# Side-chain replacements in a nanobody against a lupin S-protein homolog

The site on this S-protein homolog from Lupinus luteus posed a problem of mixed chemistry. Its strands and adjoining loops placed leucine, methionine, valine and isoleucine among acids, bases and amides, so a binder had to cover nonpolar surface without stranding the polar groups beside it.

Target sequence: MIMVGSSIHTLRFFSLSLLVVSLVTLSDGRSVNIKNYLRNDLLSILCRSEDKHLGMKVLNYERELTLPIEAKISKTSTFTCNMEWNGRIHKLDVFNSERDGKVGKDLKWSIQNDRPCLWNYSTNKYDLCKYSYS

Starting nanobody (VHH) sequence: QVQLQESGGGLVQAGGSLRLSCAASGSIPSNAIIGWYRQAPGKQRELVAAIEGDGELAYANSVKGRFTISRDNAANTVYLQMNSLKPEDTAVYYCNVQSYSPRRGYQRYWGQGTQVTVSS

Numbering ran sequentially along each chain rather than by an antibody scheme. All structures and binding outcomes were computed, and none was measured. Every replacement was in the binder, and each mutant was compared with the baseline, the best design up to that point.

## E52Q

In CDR2, E52 formed a salt bridge with target K57 and a hydrogen bond to the backbone of target V58. If tested, E52Q was expected to come out ahead of the starting design, and it became the baseline. Q52 kept the backbone bond and packed on target V58, as did binder A50. The pose shifted, costing framework bonds to target E84 and N86. A neutral amide may have been easier to bury beside valine, although the shift obscured the cause.

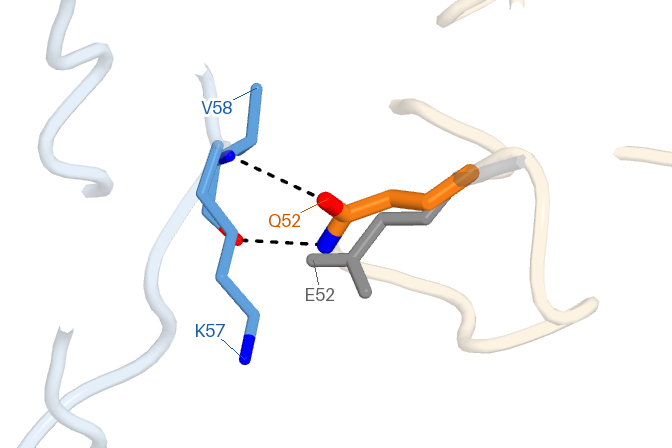
E52Q near target K57 and V58, with the old binder laid onto the new pose; in all close-ups the old side chain is gray, the new one orange and target residues blue. Throughout, dashed lines are the polar contacts of just the one model drawn; only those that persist from model to model count as bonds in the text.

## I33P+Q52W+L57Y+Y100R

I33 in CDR1 lay against target M56, K57 and V58. Q52 and the backbone of L57 bonded to target V58 and N60, respectively, and Y100 in CDR3 touched target H53. Once these replacements were combined, binding was expected to fall sharply. No reliable pose emerged. Proline's backbone restraint or tryptophan's bulk could have disrupted the fit, but neither was isolated.

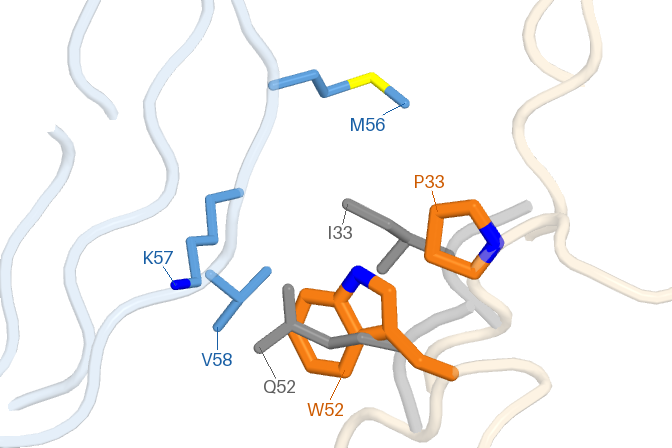
Q52W and I33P near target M56, K57 and V58, with the mutant laid onto the earlier pose.

## N31G+A32S+A58H+R108S

N31 and A32 in CDR1 had no steady contacts, A58 in CDR2 rested on target L42, and R108 in CDR3 paired with target E84. This set was likely an improvement and was carried forward whole. H58 packed on target V58 and hydrogen-bonded to target N60, plausibly suiting a ring that offers both surface and polar nitrogens. S108 hydrogen-bonded to target E84, while G31 and S32 only grazed target M56. Credit could not be divided among them.

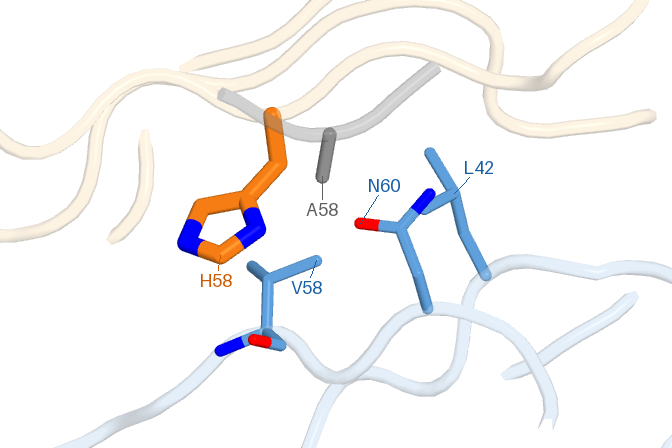
A58H with target L42, V58 and N60.

## Y106E

Y106 in CDR3 covered target L46, M56, N82 and I89 and hydrogen-bonded to target E84. Carrying Y106E, the binder was predicted to bind worse than the baseline. E106 retained packing only on target L46 and N82. Glutamate probably covered the nonpolar patch poorly and brought a like charge near target E84.

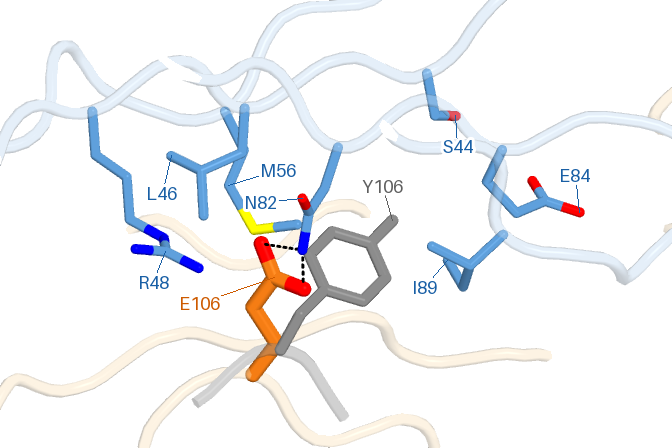
Y106E with target L46, M56, N82, E84 and I89.

## Y100N

Y100 lay against target L46, R48 and H53. The Y100N mutant was predicted to bind more strongly and became the baseline. N100 still packed on target L46 and R48, but also hydrogen-bonded to the L46 backbone, R48 and N82, and through its own backbone to target H53. Elsewhere, binder I33 reached target L46 and binder D54 paired with target K57. A compact amide, able to donate and accept hydrogen bonds, apparently suited this polar spot better than a ring.

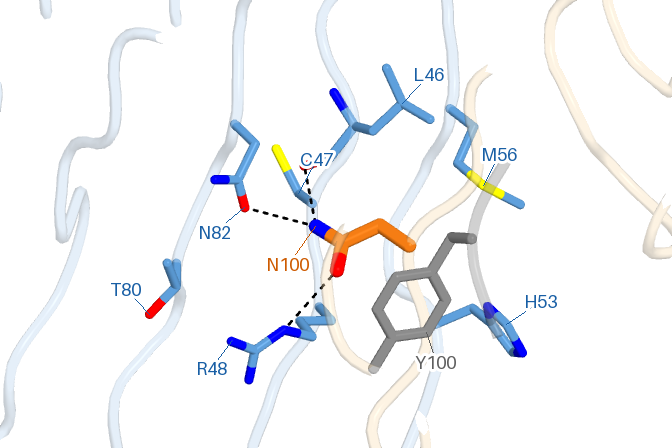
Y100N with target L46, R48, H53 and N82.

## S101P

S101 in CDR3 only brushed target R48 and H53. If tested, S101P was expected to come out level with the baseline, and it was not adopted. Proline was equally peripheral, which may explain the tolerance. Binder N100 lost its bonds to target R48 and the L46 backbone without evident cost, so these alone were unlikely to account for asparagine's advantage.

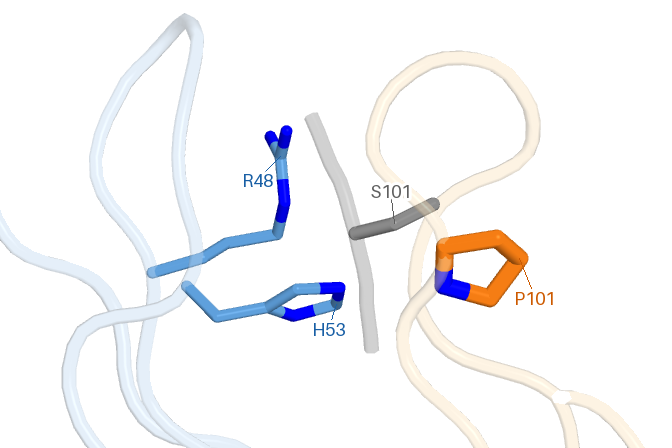
S101P beside target R48 and H53.

## Y106R

In this baseline, Y106 packed on target L46, N82 and I89 and bonded to target E84. With Y106R, binding was expected to decrease greatly, and no dependable pose was found. Although arginine could in principle pair with target E84, its flexible, charged chain was presumably a poor substitute for a flat ring on nonpolar surface.

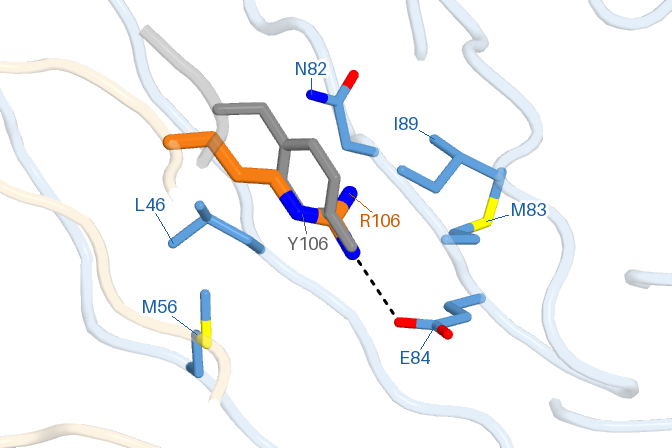
Y106R with target L46, N82, E84 and I89.

## S99A

S99 in CDR3 made only glancing contact with target L46 and M56. S99A was likely a setback. A99 still skimmed target M56, but binder I33, A50 and D54 lost contact with target L46, V58 and K57, respectively. The local contacts did not explain this; the hydroxyl may have helped shape the loop.

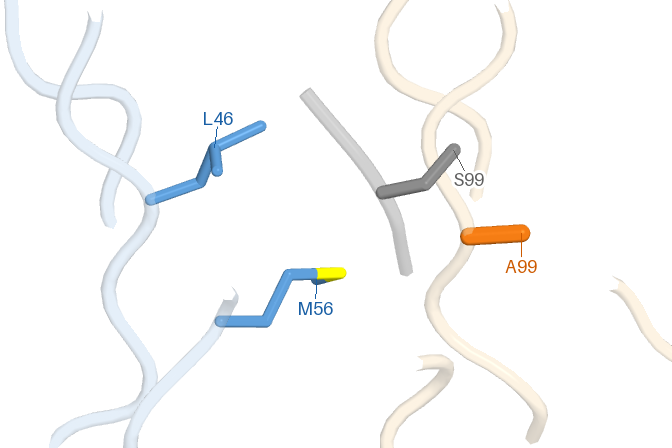
S99A beside target L46 and M56.

## G31N+N100Y+Y106W+S108R

G31 grazed target M56, N100 bonded around target L46 and R48, and Y106 and S108 shared target E84. Carrying these replacements, the binder was predicted to bind far worse. In a shifted pose, N31 remained marginal, Y100 packed on target L46 and M56, W106 spread toward target S44 and I45, and R108 paired with target E84. The hydrogen bonds from positions 100 and 106 vanished, perhaps because the larger side chains could not fit the original arrangement together.

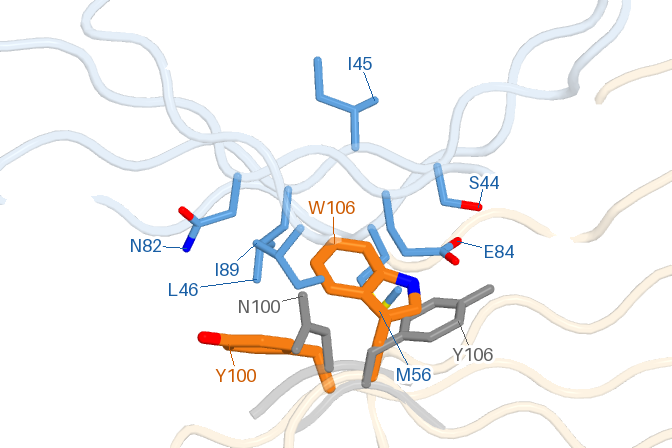
Y106W and N100Y near target S44, I45, L46, M56 and E84, with the old binder laid onto the new pose.

## Y59F+S99G+P102E+S108D

The backbone of Y59 in CDR2 bonded to target N60. In CDR3, S99 skimmed target L46 and M56, P102 rested on target E50, D51 and K52, and S108 bonded to target E84. The mutant was predicted to show much weaker binding and gave no trustworthy pose. Placing acids near target acids was one possible cause, and loosening the loop was another.

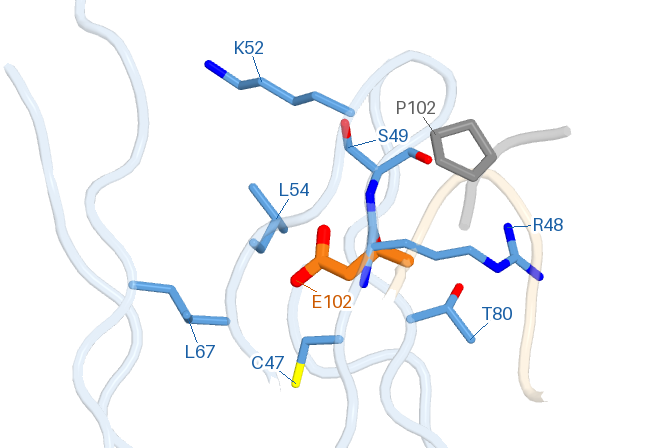
P102E near target R48, S49 and K52, with the mutant laid onto the earlier pose.

## N100D

N100 hydrogen-bonded to target L46, R48, N82 and H53. If tested, N100D was expected to fall behind the baseline. D100 formed a salt bridge with target R48 and bonded to target H53, but lost the bonds to the L46 backbone and N82. Aspartate resembles asparagine in shape but lacks its side-chain donor and is costlier to desolvate, which probably outweighed the ion pair.

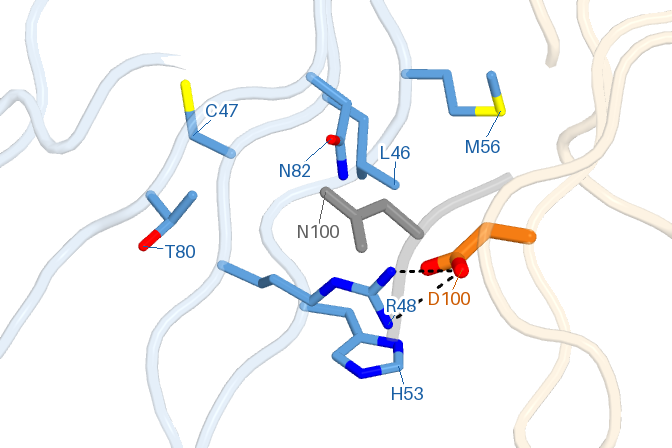
N100D with target L46, R48, H53 and N82.

## Y106S

The Y106 ring lay across target L46, N82 and I89, with a hydrogen bond to target E84. For Y106S, a large decrease in binding was expected, and the mutant could not be placed with confidence. Serine preserved a hydroxyl but probably could neither reach target E84 nor cover the patch.

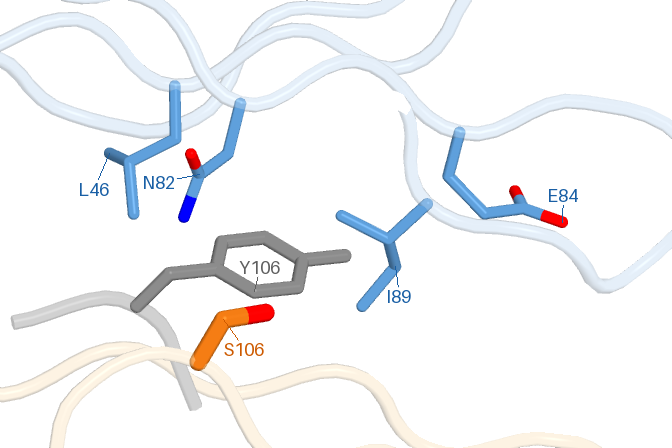
Y106S with target L46, N82, E84 and I89.

## G31T+G105D+Y106I+S108K

G31 and the CDR3 residue G105 lightly touched target M56 and R48, respectively, while Y106 and S108 bonded to target E84. This combination was likely a major setback, with no credible pose. Loss of tyrosine fitted the earlier results at 106, although replacing the glycines could also have strained the loops.

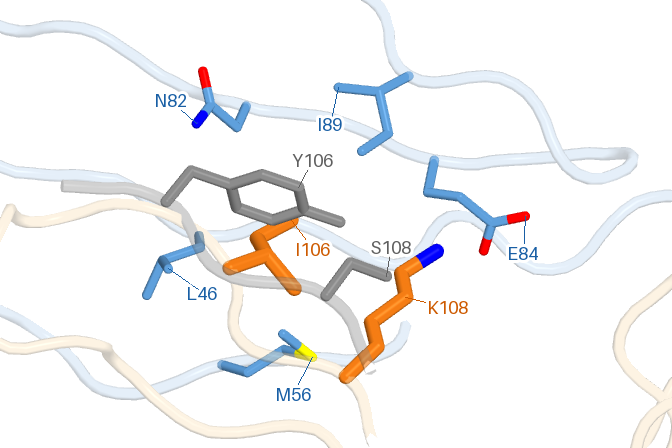
Y106I and S108K with target L46, M56, N82, E84 and I89.

## G31N+I33V+Q52E+N100Y

G31 brushed target M56, I33 spanned target L46 and M56 to V58, Q52 bonded to the target V58 backbone, and N100 held its polar network. Carrying this set, the binder was predicted to bind worse. N31 gained a backbone bond to target M56 and E52 paired with target K57, but V33 no longer reached target L46 and Y100 made only packing contacts. Reversing the individually favored replacements at 52 and 100 probably contributed.

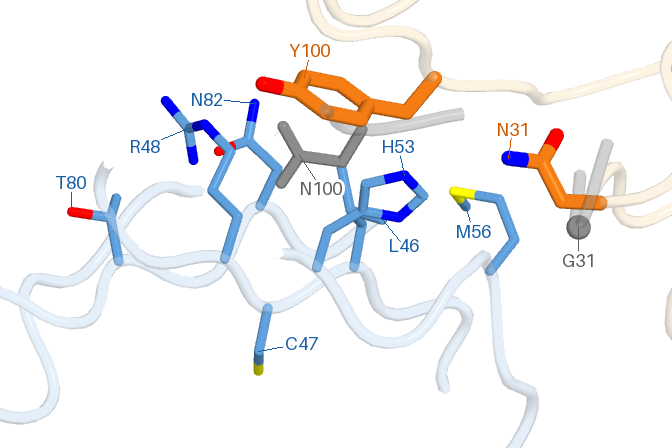
N100Y and G31N near target L46, R48, H53 and M56.

## S108V

S108 hydrogen-bonded to target E84. The S108V mutant was predicted to bind much more weakly. V108 packed on target I89 instead, and binder Y37 took up a bond to target E84, while binder I33, A50 and D54 lost contacts. A branched, nonpolar side chain beside the carboxylate may have unsettled the wider interface.

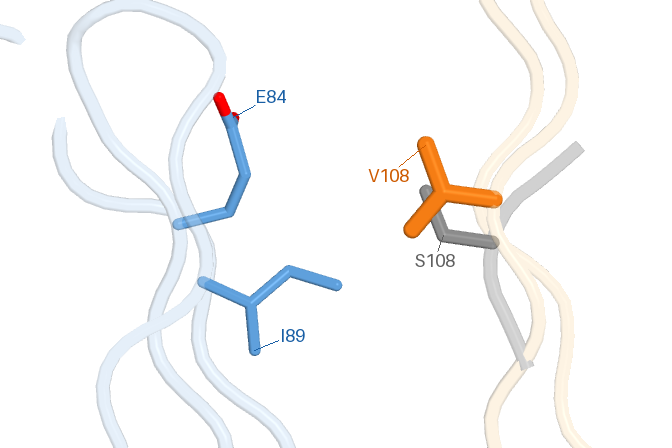
S108V with target E84 and I89.

## I33V+H58N+Y106F+S108R

I33 covered target L46 and M56 to V58, H58 bonded to target V58 and N60, and Y106 and S108 bonded to target E84. If tested, this mutant was expected to trail the baseline by a wide margin. N58 preserved histidine's contacts and R108 paired with target E84, but V33 retained only target M56. F106 moved onto target L46, H53 and M56, suggesting that the tyrosine hydroxyl had helped position the ring, although no single replacement tested this.

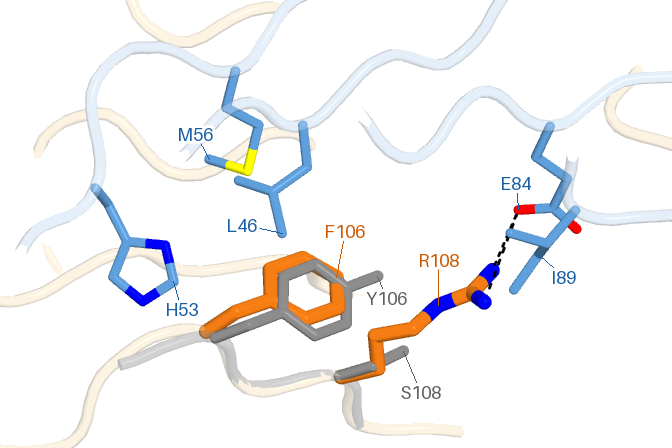
Y106F and S108R near target L46, H53, M56 and E84, with the old binder laid onto the new pose.

## H58Y+N100Y+P102Q+Y106H

H58 engaged target V58 and N60, N100 the polar groups around target R48, P102 the target loop from E50 to K52, and Y106 the patch beside target E84. With these replacements, binding was expected to decrease. The pose shifted: Y58 kept only the bond to target N60, Q102 had no steady partner, and Y100 and H106 packed without hydrogen bonds. The losses seemed to be spread across CDR2 and CDR3.

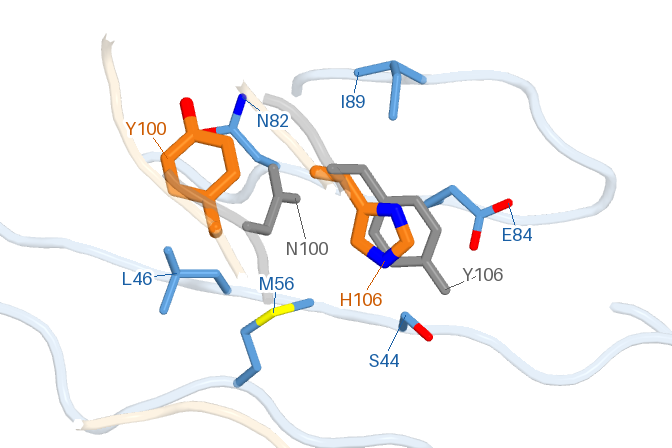
N100Y and Y106H near target L46, M56, N82 and E84, with the old binder laid onto the new pose.

## N31G+A32S+E52Q+A58H+Y100N+R108S

The best design overall was the baseline established by Y100N. It was predicted to bind far better than the starting nanobody, with a confidently modelled interface.

Final sequence: QVQLQESGGGLVQAGGSLRLSCAASGSIPSGSIIGWYRQAPGKQRELVAAIQGDGELHYANSVKGRFTISRDNAANTVYLQMNSLKPEDTAVYYCNVQSNSPRRGYQSYWGQGTQVTVSS

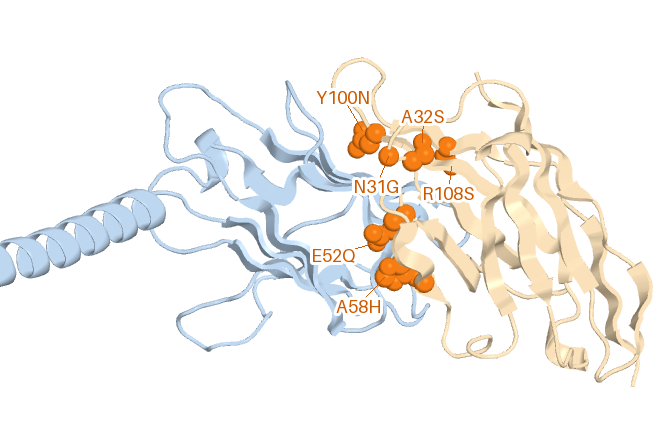
The final complex, with the target pale blue, the binder pale orange and side chains differing from the start as orange spheres.

The predictions favored tyrosine at binder position 106, where it covered target L46, N82 and I89 while bonding to target E84. Glutamate, arginine and serine each fared worse alone, and no combination containing another residue there matched the baseline. At 100, they favored a small neutral amide over tyrosine or aspartate. At 108, serine suited the neighborhood of target E84 far better than valine, although its advantage over arginine was never isolated.

Along target M56 to N60, the favored binder offered nonpolar packing from I33, a neutral amide at 52, and a side chain at 58 that could both pack and hydrogen-bond. Only the choice at 52 was tested singly. Serine was preferred at 99, whereas 101 tolerated proline. Overall, the predictions favored covered nonpolar patches edged by neutral hydrogen-bonding groups, and argued against removing the tyrosine at 106, putting valine beside target E84, or trading the amides at 52 and 100 for salt bridges.